# Side-chain requirements of a minibinder against 8-oxo-dGTP diphosphatase

The site on 8-oxo-dGTP diphosphatase from Lentisphaerota posed a mixed chemical problem. Nonpolar side chains on its strands and a neighboring helix lay among acidic residues, basic residues and exposed backbone groups. A binder had to cover the nonpolar surface while leaving the polar groups with either a partner or access to water.

Target sequence: MRKPIINVCGAVIRRGSKILICGRAPGTKLAGYKEFPGGKAEPGETLSECLRREIREELGTEIYTLDTAYQAWVELPDRIFHLHFIRSVIQDGAPEPSPQENQSMEWLETAELDSVNMLPADVGIAKLLAESARKTAES

The starting design was a minibinder of 65 residues with three helices: MSKEELEEELEKLAKTYFKNYNEIVKENGDGVVDLLAIAKKILEKRGFKDIDDKLIEEILEEFFR

The two are predicted to dock like this:
């Protein structure tokens, strides 16, 4: 029998040179880490449906999804995690994003994302984005 | 050896894995790496003994979101 795959999604939302980054609410597990907003897909959801639901719940706004910027697999003995970081855009006319779950929210410079204390799962996309931003600036 | 020390070592491992994911994938051919096996080898070298596999998995999963 094949191991179940747990799909986990994070949204990469850009404004100019900055990316929307959240942090876990104080007093919760892993407080103090930063992360891209998102969560685990529910049964029957597409990745787009998952991210739209998570962003509504966490930030009170509406997005549409574009392409996957980064993905990674993690295998454990009885399950596999498949992580997807998907470029996303806040829809015209949607409310401004605002924390709905007592999490922190910041617009951080893309070039500095690899200096942020990210959750381990988010370090790879943060590195990719920061390096790309710095490389573009060098030109 | 404390649970906190174990968690710190596993956090470092997880960050290293994701930071270097694309290189690790190229070296392994199909993109899937037995992270538990790697974790056990590193912990043994660092002097951790008889750590329950389920505890290691539980801690690692917290770092996957």
């Amino acid at each position: 029998m094949r191991k179940p795959i747990i799909n986990v999604c994070g949204a990469v939302i850009r404004r100019g040179s900055k990316i929307l980054i959240c942090g876990r609410a104080p007093g919760t597990k892993l407080a103090g880490y930063k992360e891209f907003p998102g969560g685990k897909a529910e049964p029957g959801e597409t990745l787009s449906e998952c991210l739209r639901r998570e962003i509504r719940e966490e930030l009170g706004t509406e997005i549409y999804t574009l392409d996957t910027a980064y993905q990674a697999w993690v295998e454990l003995p009885d399950r596999i995690f498949h992580l997807h970081f998907i470029r996303s855009v806040i829809q015209d006319g949607a409310p401004e994003p605002s924390p709905q779950e007592n999490q922190s929210m910041e617009w951080l410079e893309t070039a500095e994302l690899d200096s942020v204390n990210m959750l381990p799962a988010d370090v790879g996309i943060a590195k990719l984005l920061a390096e790309s931003a710095r490389k573009t600036a060098e030109s | 050896m404390s649970k906190e020390e174990l968690e710190e070592e596993l956090e470092k491992l997880a960050k290293t894995y994701f930071k270097n994911y694309n290189e690790i994938v190229k070296e392994n051919g199909d993109g899937v790496v037995d992270l538990l096996a790697i974790a056990k080898k590193i912990l043994e070298k660092r002097g951790f003994k008889d750590i329950d596999d389920k505890l290691i998995e539980e801690i690692l999963e917290e770092f996957f979101r």

All structures and binding effects described here were predicted by computation, and none was measured experimentally. Each variant was made from the best design so far, called the baseline, and compared with it.

## The first helix

Changing binder phenylalanine 18 to valine gave a variant predicted to bind much more weakly. Phe18 had reached from the first helix to target Ala72, Val74, Leu83, Pro120 and Ala121, while its backbone hydrogen-bonded to target Tyr70. The variant could not be placed reliably on the target. Valine was probably too short to span the strands and helix as the ring had.

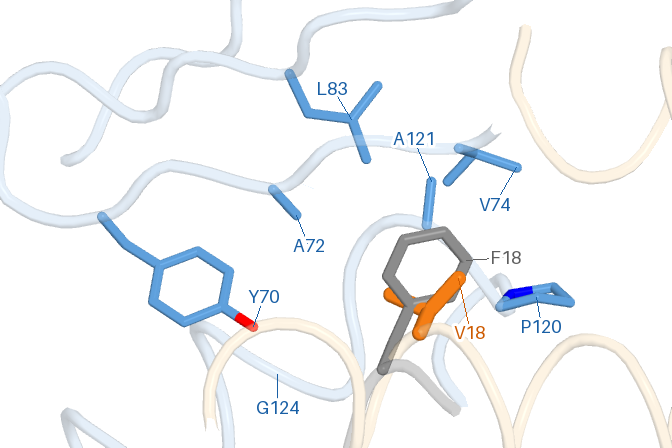
Binder phenylalanine 18 to valine, with the old side chain in gray, the new one in orange, and target residues including Val74, Leu83 and Pro120 in blue. Each close-up shows one of several predicted models, with close polar atoms joined by dashes; the text follows the consensus of the predictions, so the two can differ.

A variant combining lysine 15 to glutamine, phenylalanine 18 to serine and tyrosine 21 to phenylalanine was also predicted to bind far more weakly. No dependable complex emerged. In the baseline, binder Lys15 had hydrogen-bonded to target Asn117, and binder Tyr21 to the backbone of target Trp73. Losing the Phe18 ring was a plausible cause, but could not be separated from losing the lysine charge or tyrosine hydroxyl.

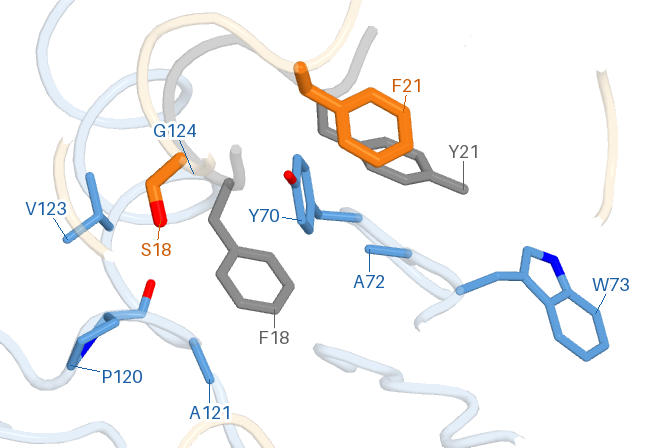
Phenylalanine 18 to serine and tyrosine 21 to phenylalanine, overlaid on the baseline pose near target Ala72, Trp73 and Pro120.

## The third helix and its neighbors

With leucine 36 to phenylalanine, glutamate 62 to aspartate and arginine 65 to isoleucine, the binder was predicted to bind more tightly. Position 36, in the second helix, still lay against target Pro77, and position 62, in the third, kept its salt bridge to target Lys29.

The terminal Arg65 had only grazed the target, whereas Ile65 packed against target Lys40 and Phe81 and hydrogen-bonded through its backbone to target Arg24. A nonpolar side chain may have suited these partly basic surroundings better than another positive charge, although no change was tested alone. Binder Leu35 also gained a backbone hydrogen bond with target Glu75, and binder Asp34 came near that residue's like charge. All three changes entered the baseline.

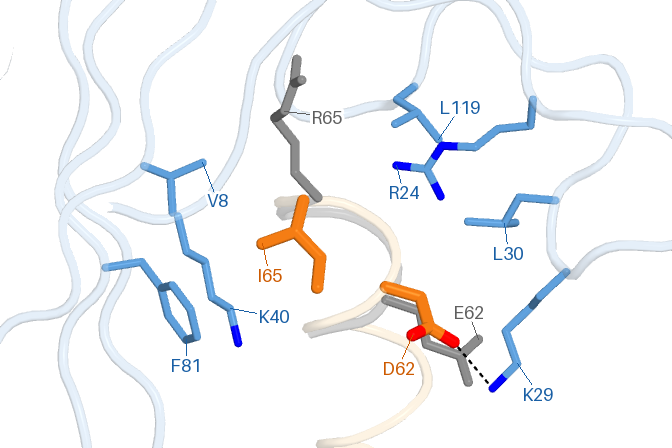
Arginine 65 to isoleucine and glutamate 62 to aspartate, with target Arg24, Lys29, Lys40 and Phe81.

Alanine 14 to lysine, valine 32 to isoleucine and glutamate 57 to arginine together produced a design predicted to bind much more weakly. Its position on the target was uncertain. Binder Ala14 had rested on target Pro120, binder Val32 on target Trp73 and Glu75, and binder Glu57 on target Pro77. Lysine may have crowded the first of these contacts, or arginine may have been repelled by target Arg79.

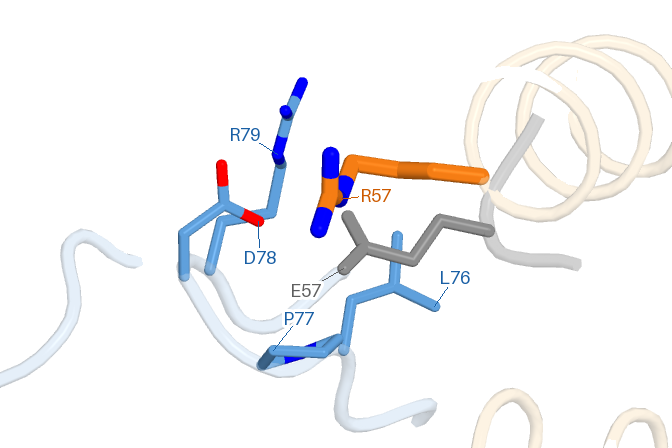
Glutamate 57 to arginine beside target Pro77, Asp78 and Arg79.

When the only change was glutamate 57 to alanine, the design was predicted to bind more weakly. This third-helix position still touched target Pro77 and no longer put a negative charge near target Asp78. Binder Phe36 and Phe64 even gained packing on target Leu76 and Ala121, respectively. The contacts did not explain the loss.

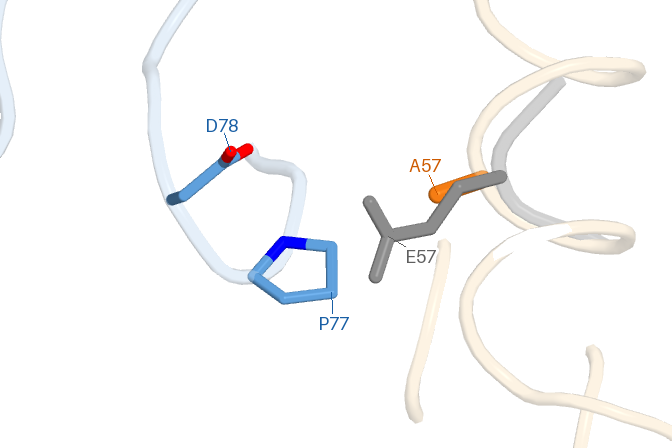
Glutamate 57 to alanine beside target Pro77 and Asp78.

The next variant joined phenylalanine 36 to tyrosine, glutamate 57 to alanine and phenylalanine 63 to histidine, and was predicted to bind far more weakly. Binder Tyr36 stayed on target Pro77, which Ala57 now scarcely reached. Binder Phe63 had packed against target Leu30 and Pro120 and shared a backbone hydrogen bond with target Ala121, but the smaller, more polar histidine made only glancing contact. Binder Lys15 also lost its hold on target Asn117 and Val123. Histidine may therefore have added to the cost of Ala57.

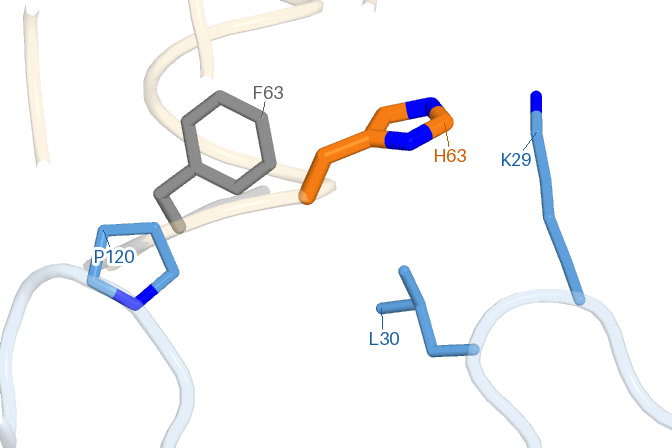
Phenylalanine 63 to histidine near target Lys29, Leu30 and Pro120.

Shortening glutamate 58 to aspartate left predicted binding about the same. Neither acid made a lasting target contact from this third-helix position, and the baseline was retained.

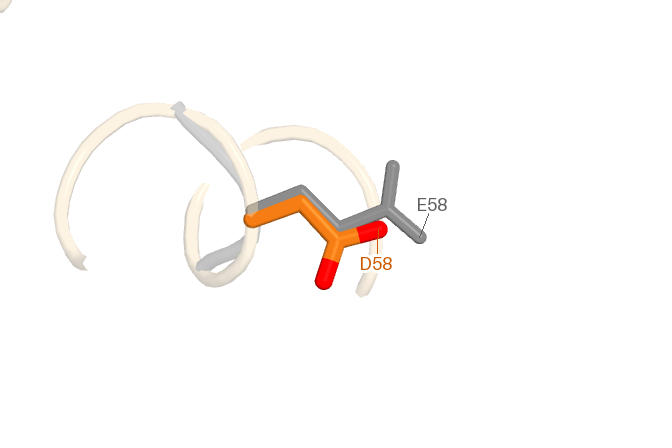
Glutamate 58 to aspartate, with no target residue near enough to draw.

A design carrying valine 32 to alanine, glutamate 57 to alanine and phenylalanine 64 to isoleucine was predicted to bind much more weakly. Binder Ala32 only brushed target Trp73. Binder Ile64 kept the ring's contacts with target Val74 and Phe81 but exchanged target Leu76 for Leu83. The binder shifted, pulling its Glu11 off target Tyr33 and its Ala14 off target Pro120. Ala57 had already been unfavorable alone, and the shares of the other changes were unresolved.

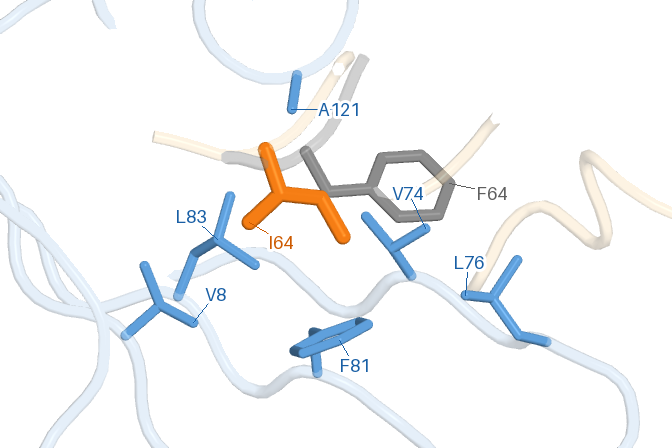
Phenylalanine 64 to isoleucine among target Val74, Leu76, Phe81 and Leu83.

After valine 32 to leucine, valine 33 to alanine and phenylalanine 63 to tyrosine, the binder was again predicted to bind far more weakly. In its loop, Leu32 preserved the packing on target Trp73 and Glu75, and Ala33 gained a backbone hydrogen bond with the latter. Binder Tyr63 reached target Tyr33 but lost the backbone bond with target Ala121, while binder Phe18 lost contact with target Tyr70 and Ala72. The added hydroxyl may have disturbed the fit, though it was not tested separately. New salt bridges to target Lys29 and Arg79 did not make up the loss.

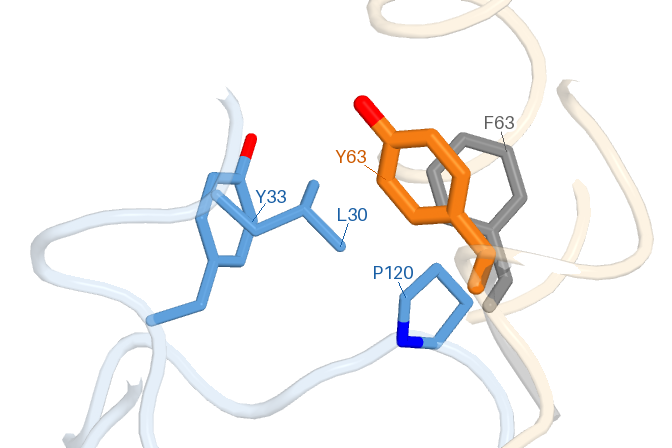
Phenylalanine 63 to tyrosine near target Leu30, Tyr33 and Pro120.

## The binder surface and the target strands

Reversing a first-helix charge, lysine 12 to glutamate, made no appreciable difference to predicted binding. Neither residue engaged the target steadily, consistent with a position facing solvent. The change was not kept.

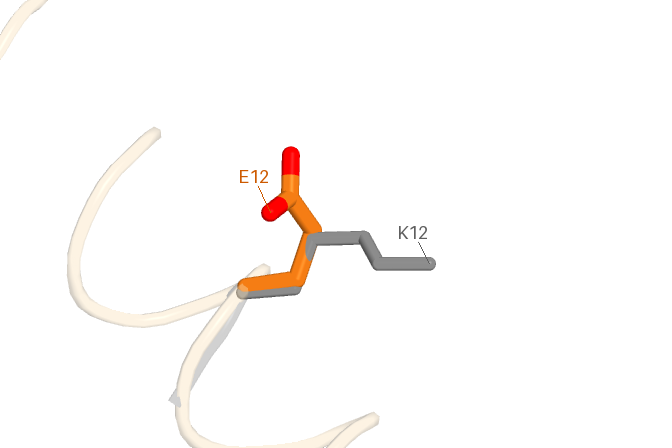
Lysine 12 to glutamate, with no target residue within drawing range.

The loop variant valine 33 to glutamate was predicted to bind more weakly. Valine had lightly touched target Glu75, whereas glutamate made no stable contact, and neighboring binder Val32 lost its packing on the same residue. Repulsion between the acids may have moved the loop away.

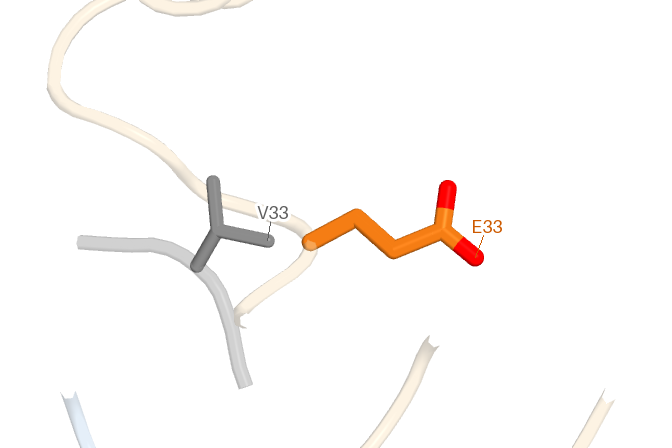
Valine 33 to glutamate, with no target residue close enough to show.

With glutamate 61 changed to aspartate, the design was likewise predicted to bind more weakly. From the third helix, Glu61 had formed salt bridges with target Lys40 and Arg79 while resting on target Phe81. Aspartate kept the Arg79 and Phe81 contacts but lost Lys40. Because the charge was unchanged, the shorter reach was the likely cause.

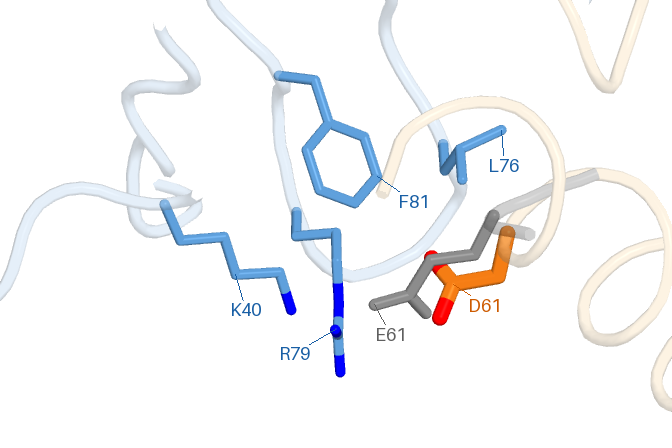
Glutamate 61 to aspartate with target Lys40, Arg79 and Phe81.

On its own, phenylalanine 64 to isoleucine yielded a variant predicted to bind more tightly. Ile64 retained target Val74, Leu76 and Phe81 and added Leu83, suggesting that a branched side chain fitted this nonpolar patch better than a flat ring. Binder Tyr17 gained packing on target Val74, binder Phe63 reached target Tyr33, and binder Glu57 formed a salt bridge with target Arg79, although binder Lys19 stopped packing on target Lys127. Ile64 joined the baseline. Its earlier appearance alongside Ala32 and Ala57 had been a poor guide to its individual effect.

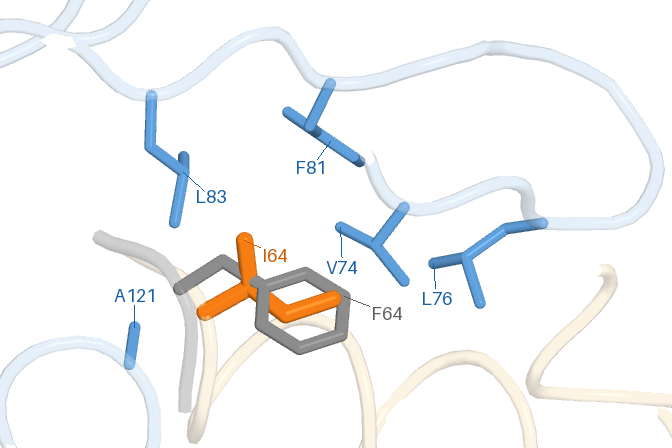
Phenylalanine 64 to isoleucine with target Val74, Leu76, Phe81 and Leu83.

## The binder loop and the charged rim

Combining phenylalanine 18 to valine, valine 32 to alanine and valine 33 to glutamate gave a design predicted to bind much more weakly. No reliable bound arrangement was found. In the baseline, binder Val32 had lain along target Trp73, Val74 and Glu75. Val18 and Glu33 had each been unfavorable alone, so both the first helix and the loop were probably compromised.

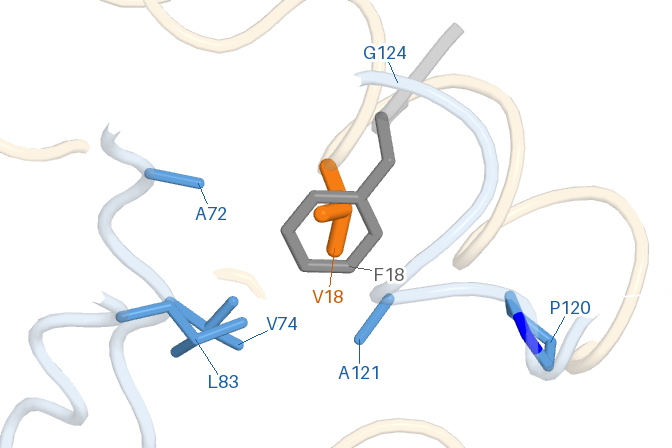
Phenylalanine 18 to valine among target Ala72, Val74, Leu83 and Pro120.

Repeated singly on this baseline, valine 33 to glutamate again gave a variant predicted to bind more weakly. The backbone hydrogen bond that Val33 now made with target Glu75 disappeared, as did the packing of binder Phe63 on target Tyr33 and binder Ile64 on target Leu83. As before, charge repulsion could have unseated the loop.

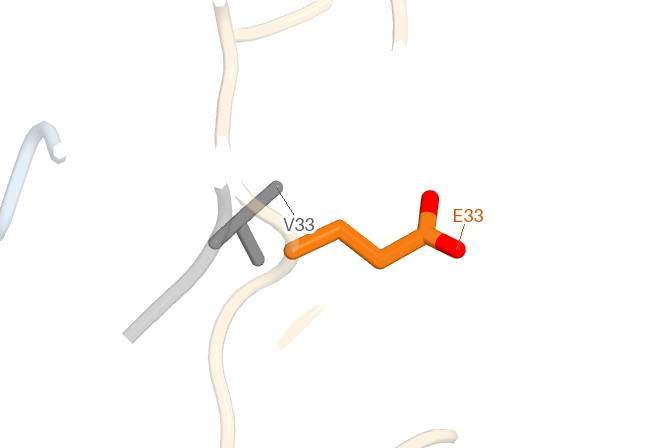
Valine 33 to glutamate, with no target residue near enough to appear.

Changing the adjacent aspartate 34 to alanine produced a binder predicted to bind far more weakly. Asp34 had sat near the like charge of target Glu75, which alanine hardly touched. Despite relief of that apparent repulsion, binder Glu11, Lys15 and Tyr17 lost packing on target Tyr33, Val123 and Val74, respectively, while binder Glu7 gained a salt bridge to target Lys29. The local contacts offered no explanation. Aspartate often stabilizes the start of a helix, and Asp34 may have done so for the second helix.

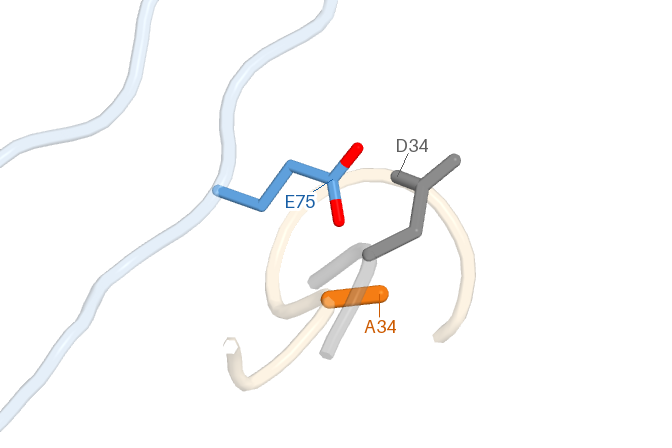
Aspartate 34 to alanine beside target Glu75.

The glutamate 57 to alanine variant of this baseline was predicted to bind much more weakly. Alanine kept contact with target Pro77 but gave up the salt bridge to target Arg79. The binder moved, and its Glu11 and Ala14 left target Tyr33 and Pro120. The lost bridge may explain why the penalty was larger here, but not why alanine had been unfavorable before that bridge formed.

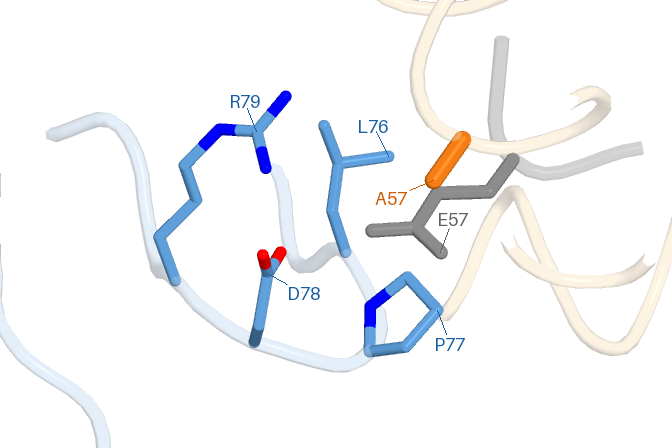
Glutamate 57 to alanine near target Pro77, Asp78 and Arg79.

With glutamate 58 changed to aspartate, the design was predicted to bind about as tightly as the baseline. Glu58 had by now acquired a salt bridge to target Lys29, which aspartate did not make, and binder Tyr17 also lost its packing on target Val74. These contacts apparently contributed little, and the change was not adopted.

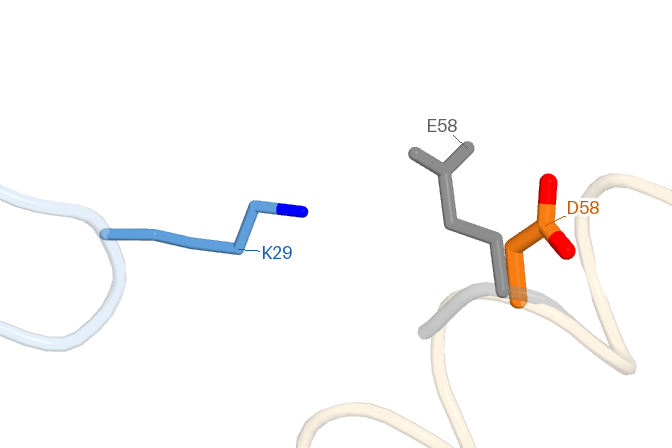
Glutamate 58 to aspartate near target Lys29.

## The interface as a whole

The best design carried leucine 36 to phenylalanine, glutamate 62 to aspartate, phenylalanine 64 to isoleucine and arginine 65 to isoleucine. It was predicted to bind more tightly than the starting design, with a confidently modelled interface.

Final sequence: MSKEELEEELEKLAKTYFKNYNEIVKENGDGVVDLFAIAKKILEKRGFKDIDDKLIEEILEDFII

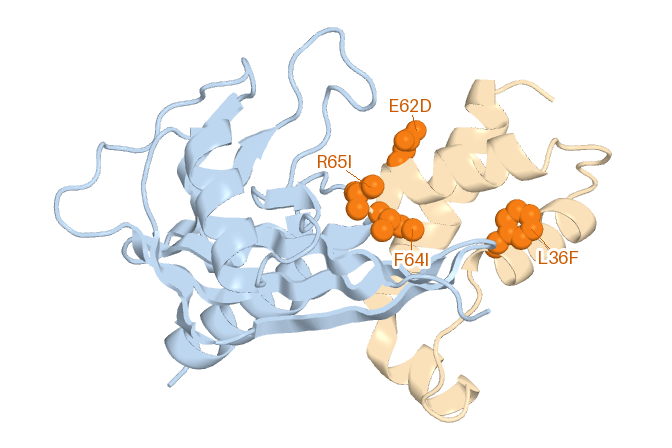
The final complex, with the target in pale blue, the binder in pale orange and side chains that differ from the start as orange spheres.

The predictions favored nonpolar side chains matched in shape to each part of the site. Binder position 18 called for phenylalanine between the target's strands and helix, and position 64 for isoleucine against target Val74, Leu76, Phe81 and Leu83. Support for binder Phe63 on target Leu30 and Pro120, binder Val32 on the strand, and binder Phe36, Asp62 and Ile65 came only from combined changes.

Around this core, the predictions favored a binder loop whose backbone paired with target Glu75, with valine at 33 and aspartate at 34. They also favored glutamate at binder positions 57 and 61, near target Arg79. Positions 12 and 58 tolerated the changes tried. They argued against shrinking Phe18, shortening Glu61, placing an acid at 33 and, less certainly, putting a more polar ring at 63. They also disfavored changing Asp34 or Glu57 to alanine, even though each lay beside a negative charge on the target.